# Mutating a minibinder against a Sel1 repeat protein

The starting design is an 89-residue helical minibinder set against its target, a Sel1 repeat family protein from Alphaproteobacteria.

Target sequence: MIDSSAYIDALAEAQSTTREDARVISLLEQACEEGDDRATYALAQCSRYGSFGYPLDTQKAHNLTKTLENSNIAEAIFNLARDYDIGHCVRADPKKAFALYMSAALLGDAESCAQVAQYFNRGEIVPLNRKIAKAWKARSKCDEKLIAPPYRRWLS

Starting design: SKKEKRLTNALVEYFILKYRANMGYPDGDEEELEEVKEELKELYEKATPEEKKAFKKRAKRLIKVFKELFKEVSVEDLIELLKSLGMDF

Here is the predicted structure of the unmutated complex.
């Protein structure tokens, strides 16, 4: 939705051979304050891995990612689903994880499609169904956009 | 918009809860199902005409995707909910 120029500048700085870590973070924080969801996700990842000198804080990474639950950032929704799936920073909730994987999959996230397929292969939250699992697995190999354009990856 | 995206996500949640209920899965889903249904109604009523148009487009796409990917699982409960919101199908 919001397309902050500070986010674009943060990307350019992060990829520069003469980058200043503090400038990358300052630009991401500015873009995040302006409401650019890409920057919020980038800060979540910086918090998750301690990138660019940002303090490593997995709880903060989870909290930032959670604010993106209703965004178009499919990879963030996938990461949030995984947090609920395994109980990382939050009490495990496979039913919520499945719904979030479905939402990310409908935005085109291939890993989320594979996870939806696995739920139907396990039969834990939904009954085992090999036909449905096979269909979702096949979709995980497609580059189809279902509802909204896919999120561009933060540096990957 | 975020409201439009929340409407779409709530519809996915409703489908999953309803599918689980139809398959006899555990207690607790009935209350959550009603809460999601009421949230959908409230969000739709408060949505602008543009948001309603975008949601209708996404709901039709979602129905098509669910029919293709869920195979023999019926989407009629989802269609019935959408009709109760005043949508044509």
């Amino acid at each position: 939705m919001i397309d902050s120029s500070a986010y674009i500048d943060a990307l350019a700085e992060a990829q520069s051979t003469t980058r200043e870590d503090a400038r990358v973070i300052s630009l991401l924080e500015q873009a995040c304050e302006e409401g650019d969801d890409r920057a919020t996700y980038a800060l979540a990842q910086c918090s998750r891995y301690g990138s660019f000198g940002y303090p490593l804080d997995t709880q903060k990474a989870h909290n930032l990612t959670k604010t993106l639950e209703n965004s178009n950032i499919a990879e963030a929704i996938f990461n949030l689903a995984r947090d609920y799936d395994i109980g990382h920073c939050v009490r495990a909730d496979p039913k919520k994880a499945f719904a979030l994987y479905m939402s990310a999959a409908l935005l085109g996230d291939a890993e989320s499609c594979a996870q939806v397929a696995q739920y139907f292969n396990r039969g834990e939250i939904v009954p085992l169904n090999r036909k449905i699992a096979k269909a979702w697995k096949a979709r995980s190999k497609c580059d189809e956009k279902l509802i909204a354009p896919p999120y561009r990856r933060w540096l990957s | 918009s975020k409201k439009e995206k929340r409407l779409t996500n709530a519809l996915v949640e409703y489908f999953i809860l309803k599918y689980r209920a139809n398959m006899g899965y555990p207690d607790g889903d009935e209350e959550e199902l009603e809460e999601v249904k009421e949230e959908l109604k409230e969000l739709y009523e408060k949505a602008t005409p543009e948001e309603k148009k975008a949601f209708k487009k996404r709901a039709k796409r979602l129905i098509k995707v669910f029919k293709e990917l869920f195979k023999e699982v019926s989407v009629e409960d989802l269609i019935e909910l959408l009709k109760s919101l005043g949508m044509d199908f």

The binder's first helix runs from target Asn70, across a nonpolar patch around Met102, to the loop containing Val126. Its second helix offers acidic side chains to target Lys95, and its third covers target Leu106 and Trp136. All structures and binding effects described here are computed, not measured.

## Candidate 1: leucine 17 to alanine, tyrosine 25 to tryptophan

Binder Leu17 rests against target Lys95, while binder Tyr25, in a loop, lies along target Ile125, Val126 and Pro127 and hydrogen bonds to the Gly123 backbone. What follows from shrinking one and enlarging the other?

Result: The candidate underperforms in silico, so the starting design remains the working design. Ala17 makes no lasting contact, Trp25 bonds to the target's Ile125 backbone instead, and binder Tyr19 loses touch with target Pro127. Either mutation could be responsible.

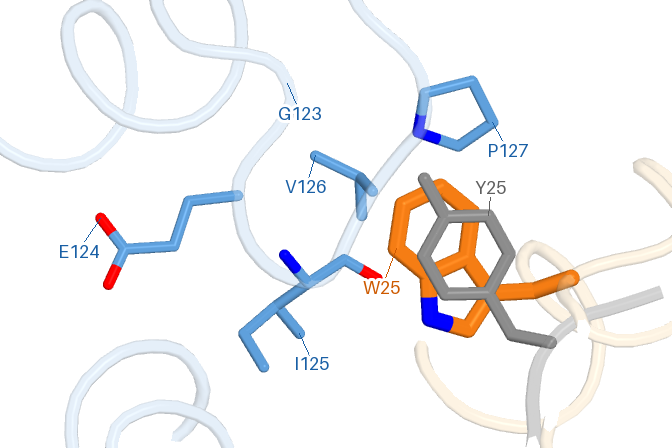
Tyrosine 25 to tryptophan, with the old side chain gray, the new one orange and target Gly123 through Pro127 blue. In every panel, a dashed line is a polar contact in that particular model; a bond that most other predictions lack is treated as absent in the text.

## Candidate 2: isoleucine 16 to threonine

Ile16, on the binder's first helix, sits against target Phe98, Ala99 and Met102. How does a smaller, polar side chain fare?

Result: Predicted affinity decreases sharply, and no reliable binding arrangement emerges. This patch probably needs the nonpolar bulk of isoleucine.

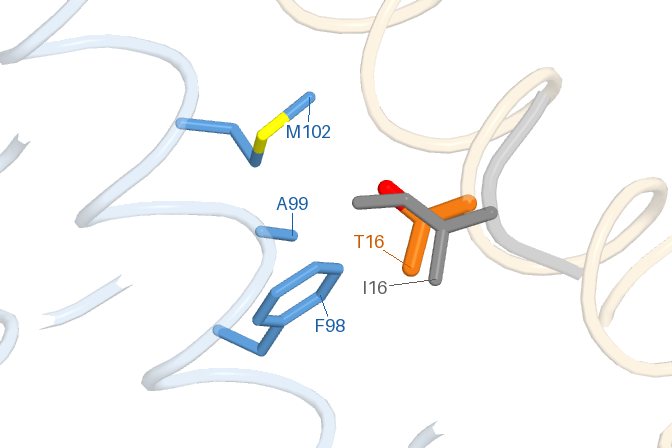
Isoleucine 16 to threonine, beside target Phe98, Ala99 and Met102.

## Candidate 3: tyrosine 19 to phenylalanine

Further along that helix, binder Tyr19 meets target Phe120, Val126 and Pro127. What does removing its hydroxyl do?

Result: The candidate ranks far worse and cannot be placed on the target with confidence. The contacts do not explain this, since Tyr19 shows no hydrogen bond to the target.

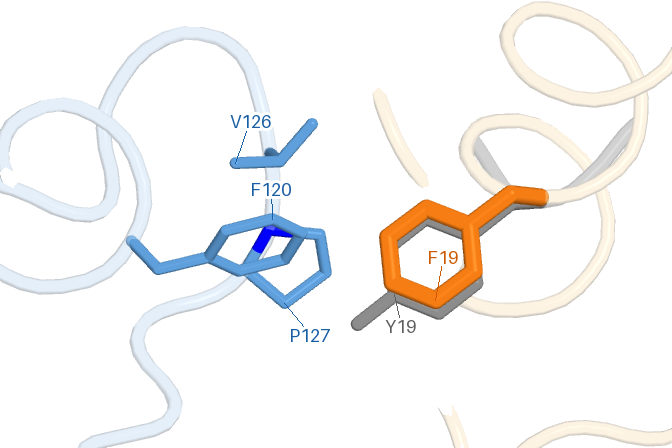
Tyrosine 19 to phenylalanine, near target Phe120, Val126 and Pro127.

## Candidate 4: arginine 20 to aspartate, glutamate 32 to leucine

Binder Arg20 hydrogen bonds to the target's Ile125 backbone and touches the similarly charged Lys95. On the binder's second helix, Glu32 forms a salt bridge with that lysine. What if one charge is reversed and the other removed?

Result: The modelled interaction gets much weaker, leaving the arrangement uncertain. Losing the hydrogen bond and salt bridge may outweigh any relief from repulsion, though the mutations cannot be judged separately.

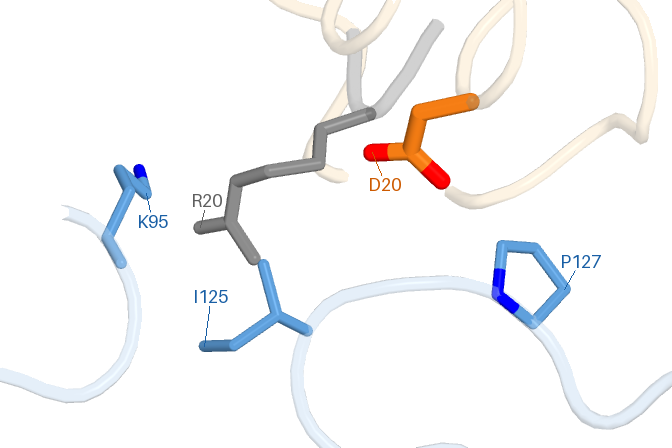
Arginine 20 to aspartate, with target Lys95, Ile125 and Pro127.

## Candidate 5: tyrosine 19 to glycine

What happens when binder Tyr19 gives up the whole side chain that contacts target Phe120, Val126 and Pro127?

Result: This candidate is expected to be a much weaker binder, and it yields no dependable complex. Glycine removes the packing surface and may also loosen the helix.

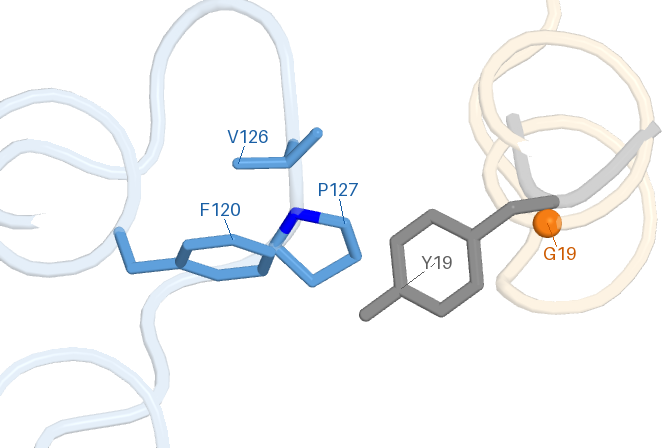
Tyrosine 19 to glycine, facing target Phe120, Val126 and Pro127.

## Candidate 6: leucine 69 to lysine

Leu69, on the binder's third helix, leans on target Ala135, Trp136 and Arg139. How is a positive charge received here?

Result: The mutation underperforms heavily in silico, with no clear placement on the target. Lysine probably brings charge onto a nonpolar surface, where target Arg139 could also repel it.

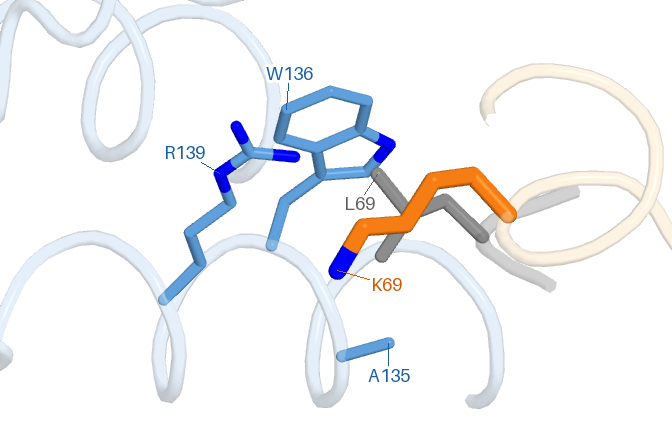
Leucine 69 to lysine, beside target Ala135, Trp136 and Arg139.

## Candidate 7: valine 12 to isoleucine

Val12, on the binder's first helix, touches target Met102. What difference does an extra carbon make?

Result: Predicted affinity increases, and this becomes the working design. Ile12 reaches target Ser103 and Leu106 as well as Met102, suggesting that it fills spare room. Elsewhere in the binder, Val65 gains contact with target Leu106 and Glu13 no longer sits near the like charge of target Glu69, although Tyr19 leaves target Pro127.

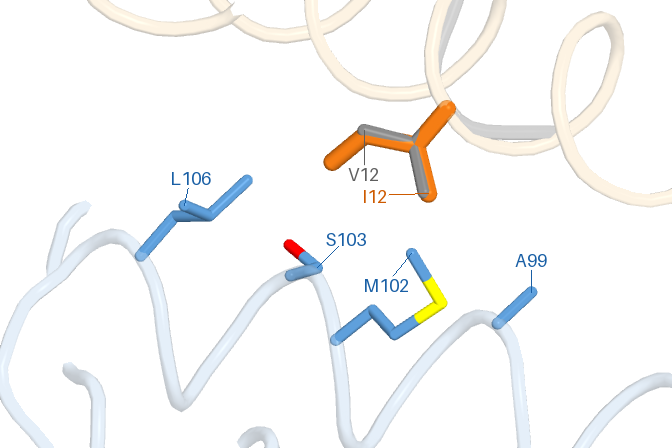
Valine 12 to isoleucine, among target Ala99, Met102, Ser103 and Leu106.

## Candidate 8: leucine 69 to isoleucine

In the working design, binder Leu69 contacts target Ala135 and Trp136. Does moving the side chain's branch point matter?

Result: The candidate ranks better, so Ile69 is carried forward. It touches the same residues, perhaps with a closer fit. New hydrogen bonds elsewhere, from binder Tyr25 to the target's Glu124 backbone and from binder Arg58 to target Asn72, may also contribute.

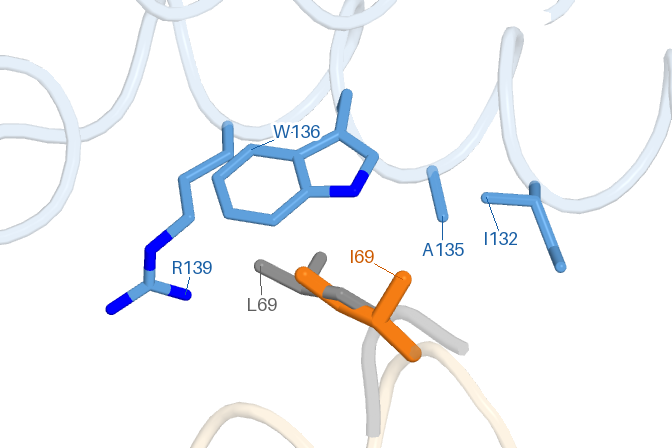
Leucine 69 to isoleucine, with target Ile132, Ala135, Trp136 and Arg139.

## Candidate 9: tyrosine 25 to phenylalanine

Binder Tyr25 now lies along target Glu124 through Pro127 and hydrogen bonds to the backbone at Gly123 and Glu124. What happens without its hydroxyl?

Result: Predicted affinity is essentially unchanged, and the working design keeps tyrosine. Phe25 loses the hydrogen bonds but retains the packing, so the ring appears to matter more than the hydroxyl.

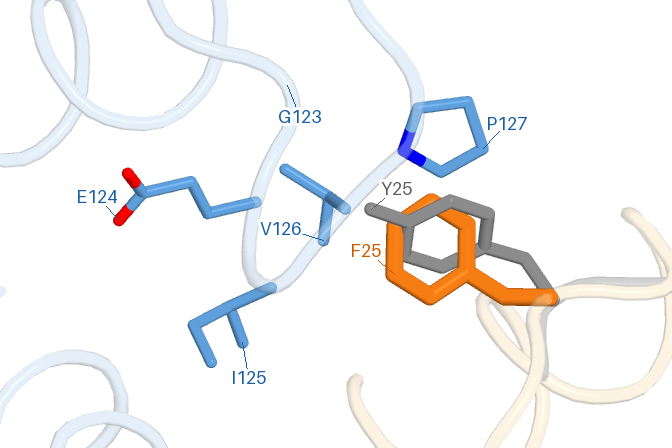
Tyrosine 25 to phenylalanine, along target Gly123 through Pro127.

## Candidate 10: tyrosine 19 to lysine, phenylalanine 70 to glutamate

Binder Tyr19 touches target Phe120 and Val126, and binder Phe70, on the third helix, nestles among target Phe120, Ile132 and Trp136. What if charges replace both rings?

Result: A far weaker binder is expected, and its position is unresolved. Burying charge in this hydrophobic area is probably costly, but each mutation's share is unknown.

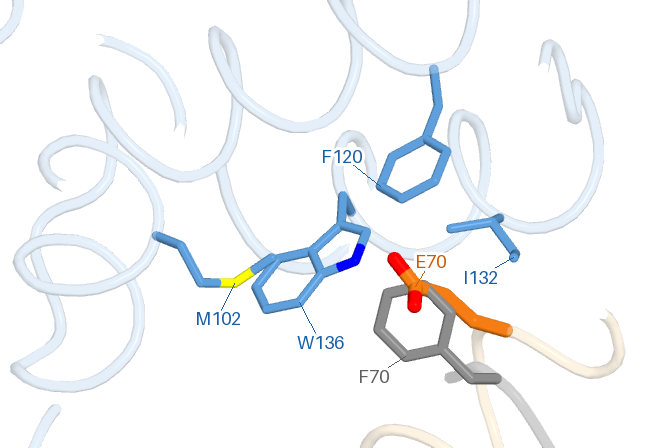
Phenylalanine 70 to glutamate, near target Met102, Phe120, Ile132 and Trp136.

## Candidate 11: lysine 5 to serine, leucine 62 to tyrosine

Early in the first helix, binder Lys5 contacts target Asn70 and Leu107 and hydrogen bonds to Ser103. On the third, binder Leu62 meets target Leu106. How do a short polar residue and an aromatic one compare with them?

Result: The modelled interaction gets stronger, and both mutations join the working design. Ser5 sits against target Asn70 and Ser71, while Tyr62 stays on target Leu106. Binder Ile16 and Phe66 lose some packing, so the contacts offer no clear explanation, and neither mutation can take sole credit.

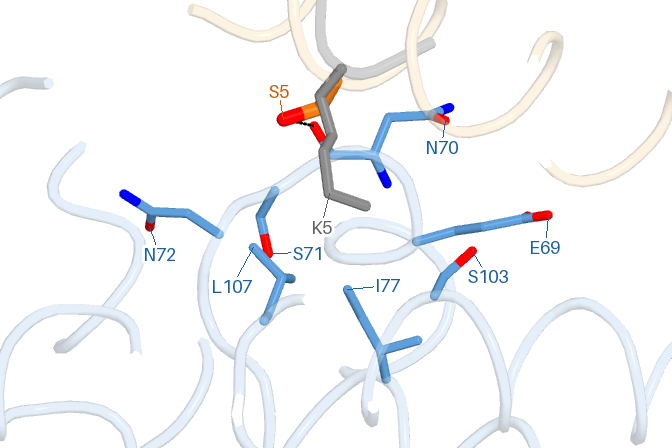
Lysine 5 to serine, with target residues including Asn70, Ser71, Ser103 and Leu107.

## Candidate 12: tyrosine 19 to isoleucine

Binder Tyr19 still rests on target Phe120 and Val126. How does a branched aliphatic side chain compare with the ring?

Result: Predicted affinity decreases, so Tyr19 stays. Ile19 only grazes target Phe120, Val126 and Pro127, although binder Glu72 gains a hydrogen bond to target Asn129. Shorter reach may contribute, but the phenylalanine result suggests that a ring alone is not enough either.

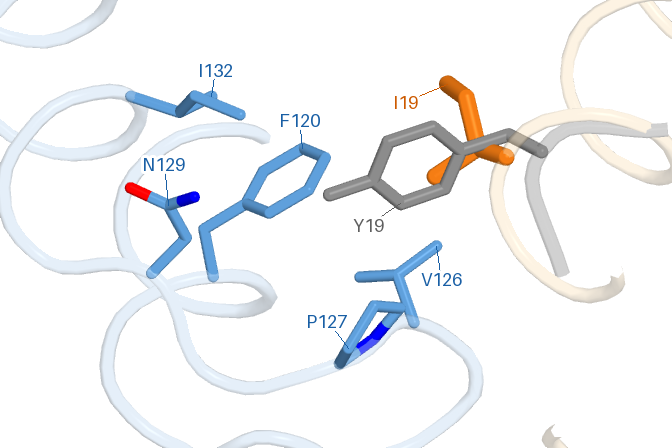
Tyrosine 19 to isoleucine, near target Phe120, Val126, Pro127, Asn129 and Ile132.

## Candidate 13: glutamate 32 to isoleucine, arginine 58 to tyrosine

Binder Glu32 pairs with target Lys95, while binder Arg58, on the third helix, now just brushes target Asn72 and Leu107. What comes of making both uncharged?

Result: The pair ranks far worse, without a trustworthy model of the complex. As in candidate 4, losing the Glu32 salt bridge is a plausible cause, but neither candidate isolates it.

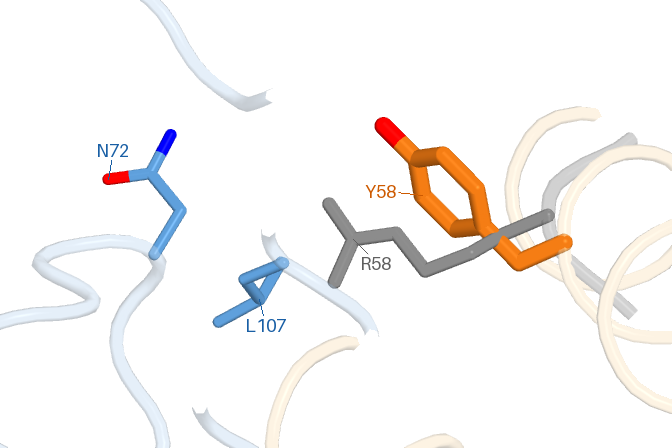
Arginine 58 to tyrosine, overlaid on the earlier design's pose beside target Asn72 and Leu107.

## Candidate 14: isoleucine 16 to serine

Binder Ile16 now contacts target Phe98 and Ala99. What does serine do in its place?

Result: The modelled interaction gets weaker, and Ile16 is retained. Ser16 touches only target Phe98, while binder Phe15 and Arg20 pick up target Met102 and Lys95, respectively. As with threonine, lost nonpolar bulk is the likely cost. Threonine's larger drop comes in a different working design, so the two are not directly comparable.

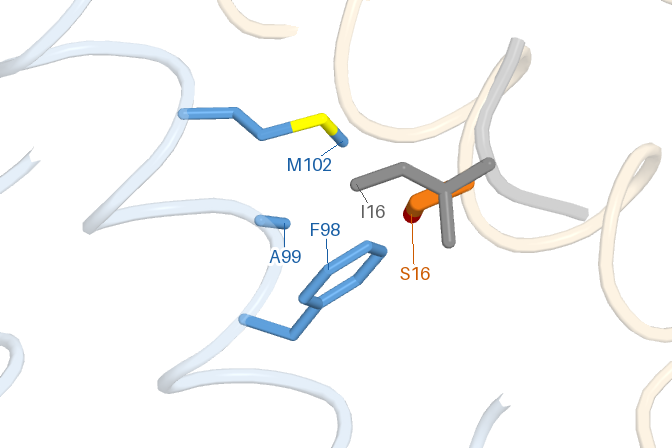
Isoleucine 16 to serine, beside target Phe98, Ala99 and Met102.

## Candidate 15: lysine 2 to glutamine

At the binder's tip, Lys2 now makes only glancing contact with target Asp37, Thr67 and Asn70. What effect does a neutral amide have?

Result: The candidate ranks about the same and is not adopted. Gln2 hydrogen bonds to target Asp37 and touches Asn70, and binder Ile16 regains target Met102. Polar contacts at this edge may add little because water competes for them.

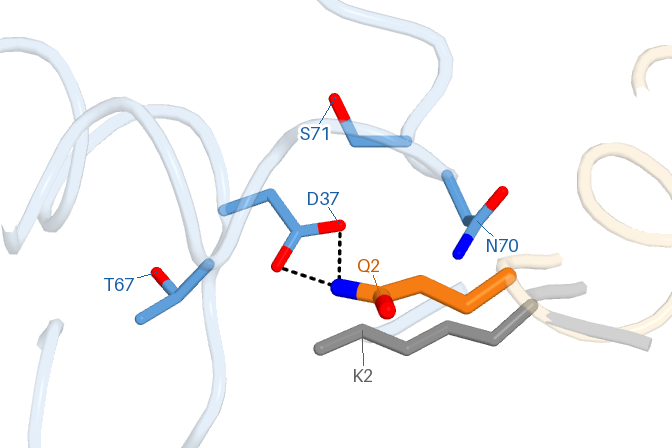
Lysine 2 to glutamine, with target Asp37, Thr67, Asn70 and Ser71.

## The final design

Candidate 11 is the best overall and ranks far better in silico than the start, with a confidently predicted interface. It carries lysine 5 to serine, valine 12 to isoleucine, leucine 62 to tyrosine and leucine 69 to isoleucine.

Final sequence: SKKESRLTNALIEYFILKYRANMGYPDGDEEELEEVKEELKELYEKATPEEKKAFKKRAKRYIKVFKEIFKEVSVEDLIELLKSLGMDF

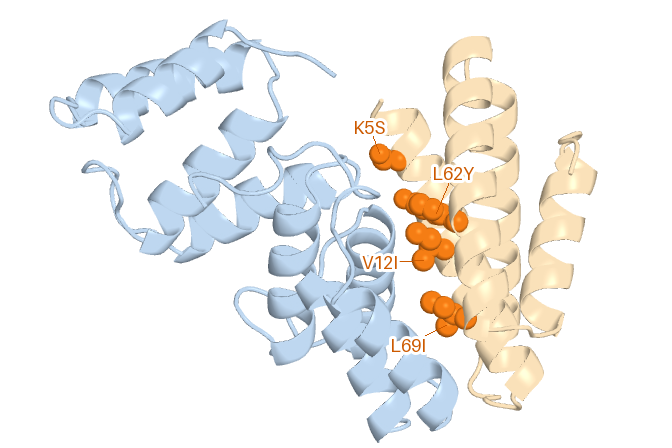
The final complex, with the target pale blue, the binder pale orange and the mutated side chains as orange spheres.

## What this target wants from a binder

The predictions favor well-fitted nonpolar side chains on the target's helices: binder Ile12 against Met102 and Leu106, binder Ile16 against Phe98 and Ala99, and binder Ile69 against Ala135 and Trp136. Beside the target's Val126 loop, they favor tyrosine at binder position 19 over every replacement tried, and either tyrosine or phenylalanine at 25. Binder Ser5 and Tyr62 are favored as a pair, while position 2 accepts lysine or glutamine.

The binder's Phe70 ring, Arg20 hydrogen bond and Glu32 salt bridge look worth keeping, although that evidence comes from double mutations. Binder Asn9 and Asp29 also supply polar contacts but are untested. The predictions argue against small polar residues at 16, replacing Tyr19, and placing charge on the hydrophobic surface around target Phe120 and Trp136.